Fitting a minibinder to RuvA

How does a binder cover a greasy patch that is ringed by charges? This site on the Holliday junction branch migration complex subunit RuvA, from a candidate division WOR-3 bacterium, offers leucine, cysteine, proline and aromatic rings to pack against. Among them lie charged side chains and backbone groups that need water or a polar partner.

The target sequence is: MIEKLKGKILEKKPDSIILDYNNLGLKIFISLNTACRIGNVGSECELYTYLHLQKDEISLYGFYDEEERRFFILLTEISGVGPKGAINILSYFTPEEVREIIINKKAENLKKVPGIGPKKAEAIIFHLKDVFTEKKEYQQKRNELYENALKALMNLGLTKKEAETKLRKVKIENQSLEEIVKQALKE

The starting binder, 69 residues long, is: GVEEFKRRLQTLKNVRPEELEASFMRIVREFAADMGEENPEQAEEIIREAIYEGFEFYEEVREEMRRRQ

Backbone model:
């Protein structure tokens, strides 16, 4: 899985770049927010990535941080939104702004996004309200830390099942990734 | 419309560098909302084309501000 890519920007558009990675010109789709945050043609950039695989399409999406990627994934899970719809939403709103729109049920703000009509805006709010209400952000941070610890243990040679078993015995709350991995290996 | 969007983009030359991105994004959001109210599906391509040109202008302003610092 391609987690991050670093390379020189060969071409830059508000919705995509071509990145030179070891003489490979990789087309990476991005949000307008990401386009505004990365450098110009000729500069180096580093993006968090998501490889989207469909029956007859392979597309690479890039993000300025892990939070933008997380929101992209959440949005693509909504029927009728998909990757292009998710990028459109993230082009007009940051992840924090999207969260506030969902929590406060401001469908009129989502309709400002091209391609997002009233029904789609309501579906987005309905589908994500429980994700962002209460302490969902805390749980999502905890889940991310767990997944990163799992990946680290597997990179050290454990199977997925072995890593899961070791992590079951470790308290994740209020600990760094390094501490969690060290504790898991002692078990 | 598009002409108002282009006119508002000119104000970016006068904002503080730390406010440039936020100002650009605000102008873009308001433009998309205004255009979408009239003809949502027909406006999508017009909005995309205008944003492509506006983004080029934004990058010119951003680069000029970097050279001044």
């Amino acid at each position: 899985m391609i987690e991050k890519l670093k390379g020189k920007i060969l071409e830059k558009k508000p919705d995509s770049i071509i990145l030179d990675y070891n003489n490979l010109g990789l087309k990476i789709f991005i949000s307008l927010n990401t386009a505004c945050r990365i450098g110009n043609v000729g500069s180096e950039c580093e993006l968090y990535t998501y490889l989207h695989l469909q029956k007859d399409e392979i597309s690479l999406y890039g993000f300025y941080d892990e939070e933008e990627r997380r929101f992209f994934i959440l949005l693509t899970e909504i029927s009728g939104v998909g990757p292009k719809g998710a990028i459109n939403i993230l082009s007009y709103f940051t992840p924090e702004e999207v969260r506030e729109i969902i929590i406060n049920k401001k469908a009129e703000n989502l309709k400002k996004v091209p391609g997002i009509g009233p029904k789609k805006a309501e579906a987005i709010i309905f589908h994500l309200k429980d994700v962002f209400t209460e302490k969902k952000e805390y749980q999502q941070k905890r889940n991310e830390l767990y997944e990163n610890a799992l990946k680290a243990l597997m990179n050290l040679g454990l199977t997925k099942k072995e890593a899961e078993t070791k992590l079951r015995k470790v308290k994740i709350e209020n600990q760094s990734l390094e501490e969690i991995v060290k504790q898991a290996l002692k078990e | 419309g598009v002409e108002e969007f282009k006119r508002r983009l000119q104000t970016l030359k006068n904002v503080r560098p730390e406010e440039l991105e936020a100002s650009f994004m605000r102008i873009v959001r308001e433009f998309a909302a205004d255009m979408g109210e009239e003809n949502p599906e027909q406006a999508e391509e017009i909005i995309r084309e205008a944003i492509y040109e506006g983004f080029e202008f934004y990058e010119e302003v951003r680069e000029e501000m970097r050279r001044r610092q």

The binder meets RuvA with its second and third helices. Each step makes substitutions in the baseline, the best binder so far. All structures and outcomes here are predicted by a model, and none has been checked by experiment.

Binder E44 grazes target P114 and G115, while binder E59 forms a salt bridge with target K12. What does E44N/E59D do in helix 3?

Prediction: The variant comes out far behind, with no reliable placement on the target. Aspartate keeps the charge but may be too short to reach the lysine, although E44N could also contribute.

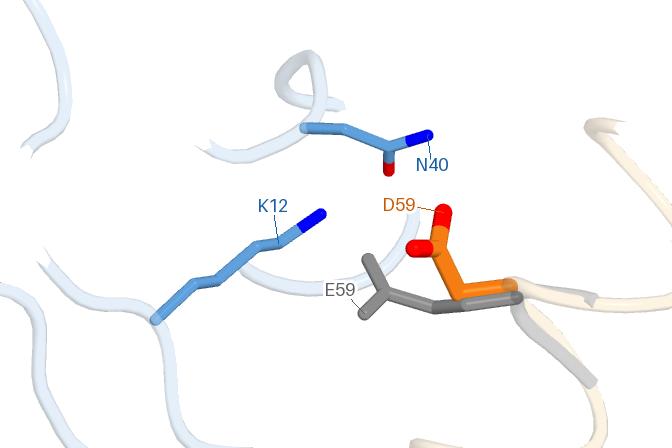
E59D near target K12 and N40, with the old side chain gray, the new one orange and target residues blue. These views use one predicted model apiece and draw its polar contacts as dashes; the text follows the consensus of the predictions, so the two can differ.

Binder V28 rests on target L32 and Y92. Binder Y52 lies against target K13 and P14 and hydrogen bonds to D15. Is there room for V28R/Y52W?

Prediction: The pair is predicted to impair binding. The arginine hydrogen bonds to the backbone of target S91, but the tryptophan lacks the D15 bond, and binder A32 and I51 lose some packing. The added bulk may shift the helices.

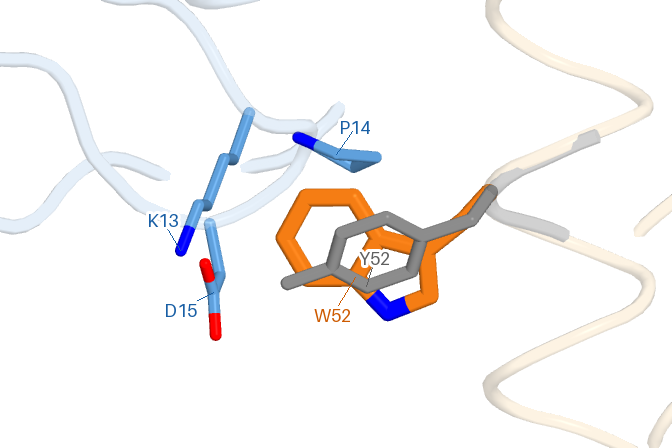
Y52W beside target K13, P14 and D15.

Binder F24 covers target L32 and C36, and binder Y58 also touches that cysteine. How do polar side chains fare here, in F24Q/Y58K?

Prediction: They fall far behind, and no convincing complex forms. This nonpolar patch probably prefers rings to groups that are costly to pull out of water.

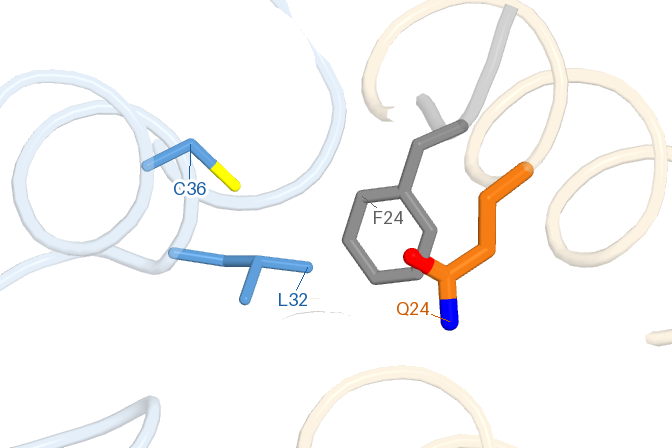
F24Q beside target L32 and C36.

In helix 2, binder E21 touches target C36 and pairs with R37, while binder V28 sits on target L32 and Y92. What follows from E21P/V28T?

Prediction: This step comes out ahead and becomes the baseline. The proline rests against target R37 and the threonine keeps L32, while binder M25 spreads onto target N33, Y92 and F93. A reseated helix may more than repay the lost salt bridge.

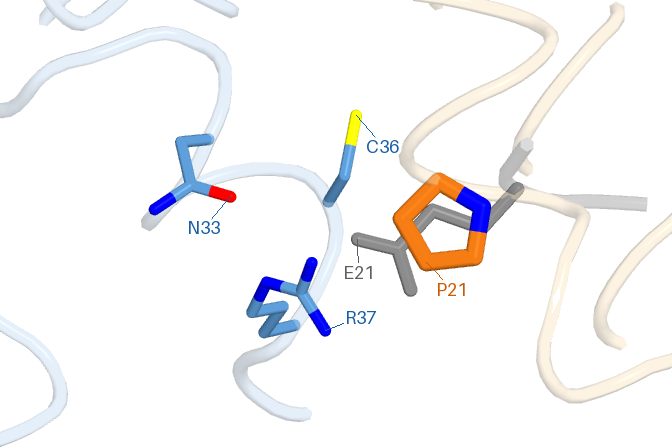
E21P among target N33, C36 and R37.

Binder I51 now touches target P14, and binder Y58 leans on target C36 and hydrogen bonds to its backbone. What about I51W/Y58L?

Prediction: Binding is predicted to be badly impaired, leaving the binder's position uncertain. Tryptophan may crowd the interface, and leucine cannot make the tyrosine's bond.

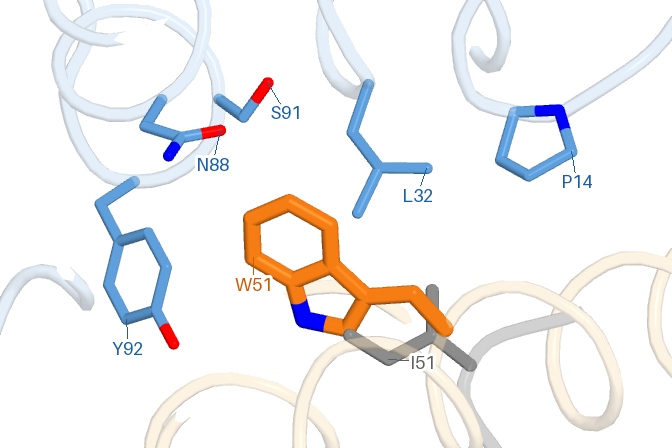
I51W with target P14, L32, N88, S91 and Y92.

Binder F24 and F55 share target L32 and C36, and F55 also reaches target K12, K13, P14 and A35. Can F24W/F55L move bulk from one to the other?

Prediction: The variant trails by a wide margin and finds no dependable fit. The shape of each side chain may matter more than their combined greasiness.

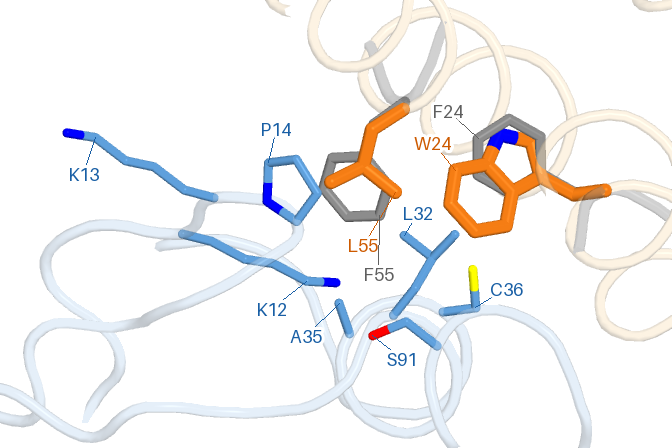
F24W/F55L with target K12, K13, P14, L32, A35, C36 and S91.

Binder M25 spans target L32, N33 and S91 through T94, while binder T28 touches target L32. How does M25K/T28V compare?

Prediction: It comes out behind. The valine keeps target L32. The lysine hydrogen bonds to target N33 but leaves the stretch around Y92 and approaches the positive R37. Lost packing and charge repulsion are plausible causes, and binder Y58 and R62 also lose their bonds to target C36.

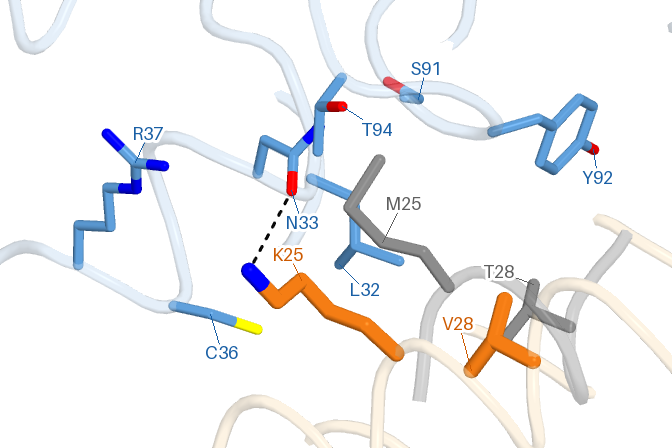
M25K/T28V with target L32, N33, C36, R37, S91, Y92 and T94.

Binder F55 sits among target residues including P14, L32 and A35, near the bond from binder Y58 to target C36. What happens with F55Y/Y58L?

Prediction: The pair is predicted to impair binding severely, and no clear arrangement emerges. Burying a new hydroxyl, removing a bonded one, or both could be responsible.

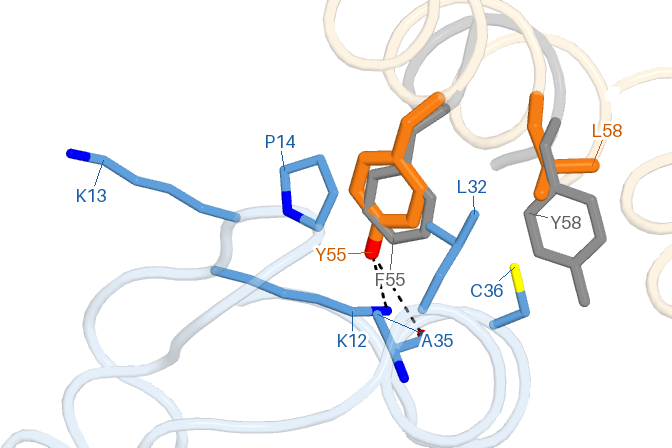
F55Y/Y58L with target K12, K13, P14, L32, A35 and C36.

Binder Y58 bonds to the backbone of target C36, and binder E59 pairs with target K12. Does the more hydrophobic Y58F/E59L suit this edge?

Prediction: It lands far behind, without a trustworthy binding mode. Neither new side chain can make those polar interactions, which suggests that packing alone is insufficient here.

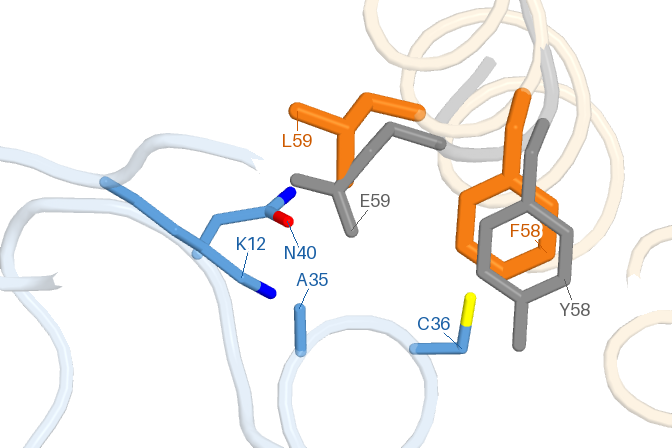
Y58F/E59L near target K12, A35, C36 and N40.

Binder F55 bridges target P14 and the helix carrying L32, whereas binder R66 has no lasting partner on RuvA. What does F55V/R66Y bring?

Prediction: Modelled binding is greatly impaired, and the complex is poorly defined. Valine is probably too small to replace the ring, though R66Y is not tested separately.

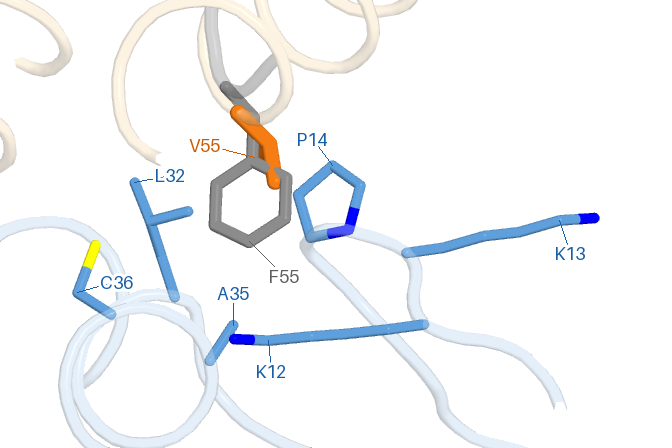
F55V with target K12, K13, P14, L32, A35 and C36.

Binder I27 makes no regular target contact, and binder Y52 lies on target K13 and P14 while bonding to D15. Where does I27L/Y52F land?

Prediction: It comes out ahead, and both substitutions carry forward. The phenylalanine keeps the packing without the hydrogen bond, so the ring seems to matter more than the hydroxyl. Binder P21 gains target C36, while binder T28 eases off target L32. The contacts do not show which substitution earns the gain.

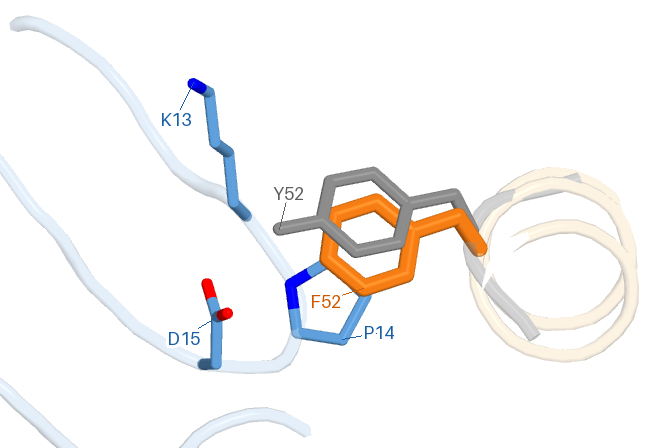
Y52F beside target K13, P14 and D15.

Binder P21 touches target C36 and R37, and binder T28 only brushes target L32, S91 and Y92. What comes of enlarging both with P21W/T28Q?

Prediction: The design drops far behind. The tryptophan reaches target N33, R37 and T94, and the glutamine meets L32 and Y92, but binder M25 loses target S91, Y92 and F93. The new contacts seem to displace more valuable ones.

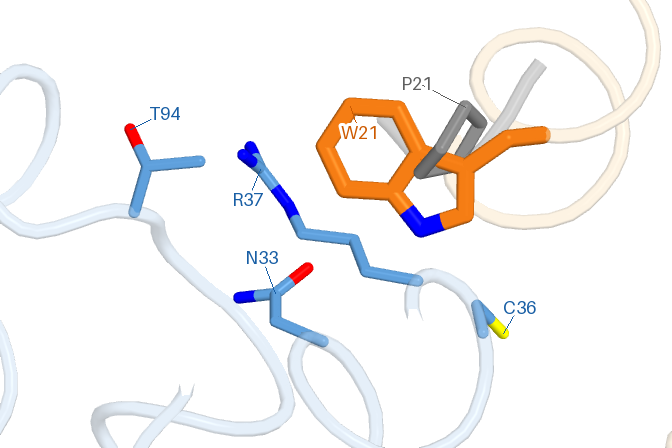
P21W among target N33, C36, R37 and T94.

Binder M25 lies between target L32 and Y92, and binder R62 hydrogen bonds to the backbone of target C36, R37 and I38. Can tyrosines serve instead, in M25Y/R62Y?

Prediction: They are predicted to impair binding sharply, with no settled placement. A rigid ring probably mimics neither methionine's flexible fit nor arginine's spread of hydrogen bond donors.

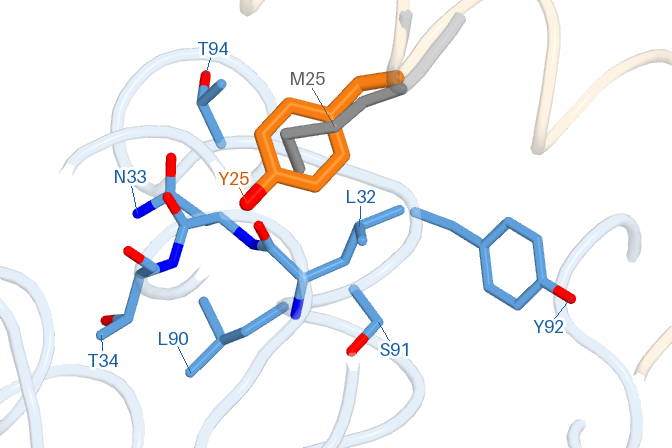
M25Y with target L32, N33, T34, L90, S91, Y92 and T94.

Binder F24 covers target L32 and C36, and binder F52 covers target K13 and P14. What if F24V/F52M keeps both nonpolar but removes the rings?

Prediction: The variant falls a long way behind and cannot be positioned reliably. A broad aromatic face may be needed at one or both places.

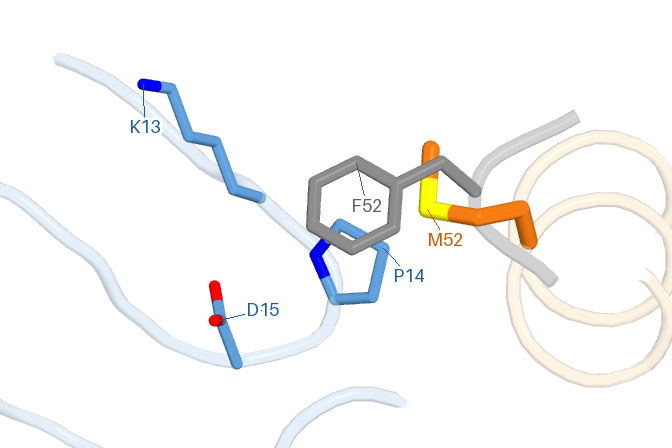
F52M beside target K13, P14 and D15.

Binder L27 has no consistent target contact, and binder I51 now rests on target Y92. Does swapping isomers with L27I/I51L matter?

Prediction: The swap is predicted to impair binding. The new leucine meets target P14 and L32 instead of Y92, which binder M25 also loses. Altered branching may loosen the hold on that tyrosine.

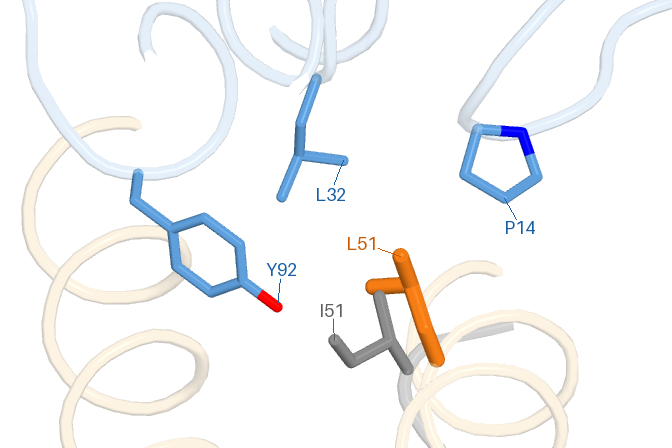
I51L among target P14, L32 and Y92.

Neither binder D34 in helix 2 nor Q42 in helix 3 keeps in touch with RuvA. What is the effect of D34E/Q42G?

Prediction: The pair is predicted to improve binding and joins the baseline. Neither new residue engages the target, so the contacts do not explain the gain.

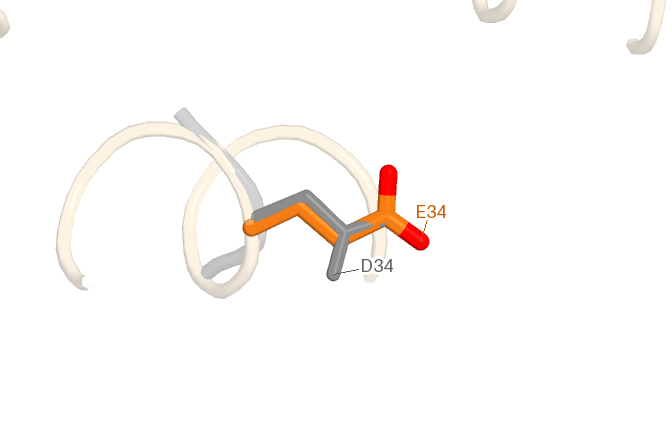
D34E, with no target residue near enough to draw.

Binder M35 lacks a steady target partner, and binder F52 lies against target K13, P14 and D15. How does M35I/F52Y fare?

Prediction: It comes out about level, and the baseline stays. The tyrosine restores the hydrogen bond to target D15, which may be worth little more than the bonds to water it replaces.

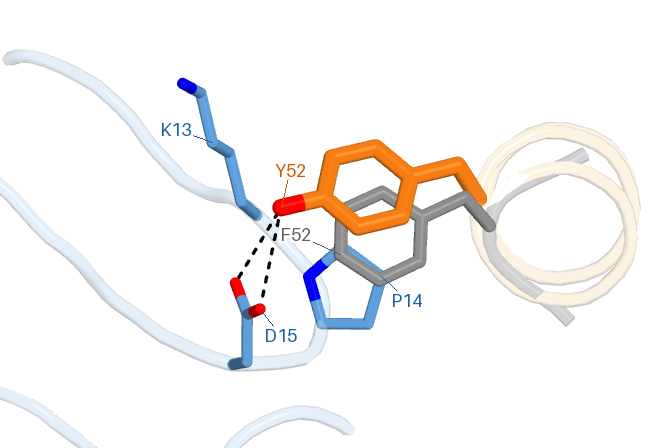
F52Y beside target K13, P14 and D15.

Binder F55 nestles among target K12, P14, L32, A35 and C36, while binder R62 holds the target backbone from C36 to I38. What about lysines, in F55K/R62K?

Prediction: This variant is far behind, with no credible bound arrangement. Position 55 would probably bury a charge beside target K12, and lysine offers fewer donors than arginine at position 62.

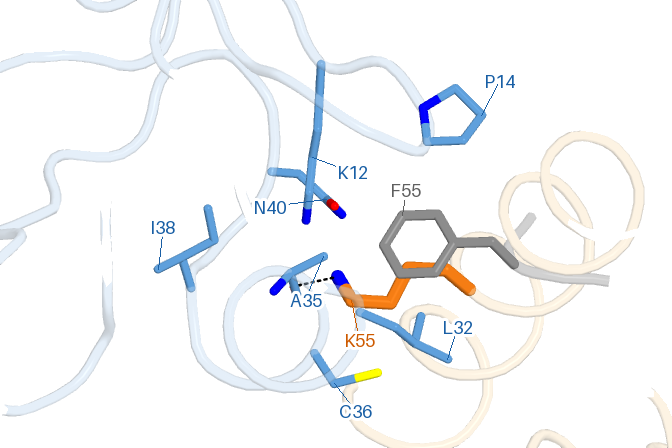
F55K with target K12, P14, L32, A35, C36, I38 and N40.

The best design overall carries E21P/I27L/V28T/D34E/Q42G/Y52F. It comes out far ahead of the start in the prediction, with a confidently modelled interface.

Its sequence is: GVEEFKRRLQTLKNVRPEELPASFMRLTREFAAEMGEENPEGAEEIIREAIFEGFEFYEEVREEMRRRQ

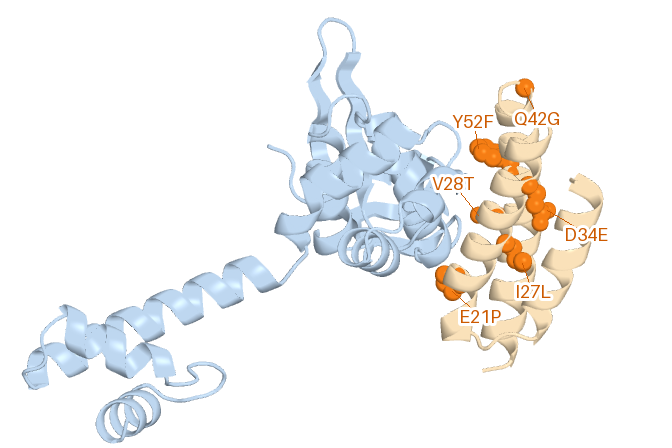
The final complex, with the target pale blue, the binder pale orange and side chains that differ from the start as orange spheres.

Because every step pairs substitutions, the needs of single positions remain inferences. The predictions favor a closely fitted nonpolar center: binder F24 and F55 over target L32 and C36, a flexible M25 and a branched I51 against target Y92, and phenylalanine or tyrosine at binder position 52 over target K13 and P14. Compact residues, here proline and threonine, suit binder positions 21 and 28.

At the rim, they favor keeping binder Y58 and R62 bonded to the target backbone and a full-length E59 paired with target K12. The final model also links binder R29, R48 and E63 to target E97, D15 and N40 respectively, though no step varies them. The predictions argue against charged or polar groups at binder positions 24, 25 and 55, resizing the central rings, adding bulk at 21, 28 or 51, and trading the polar groups at 58, 59 and 62 for mere packing.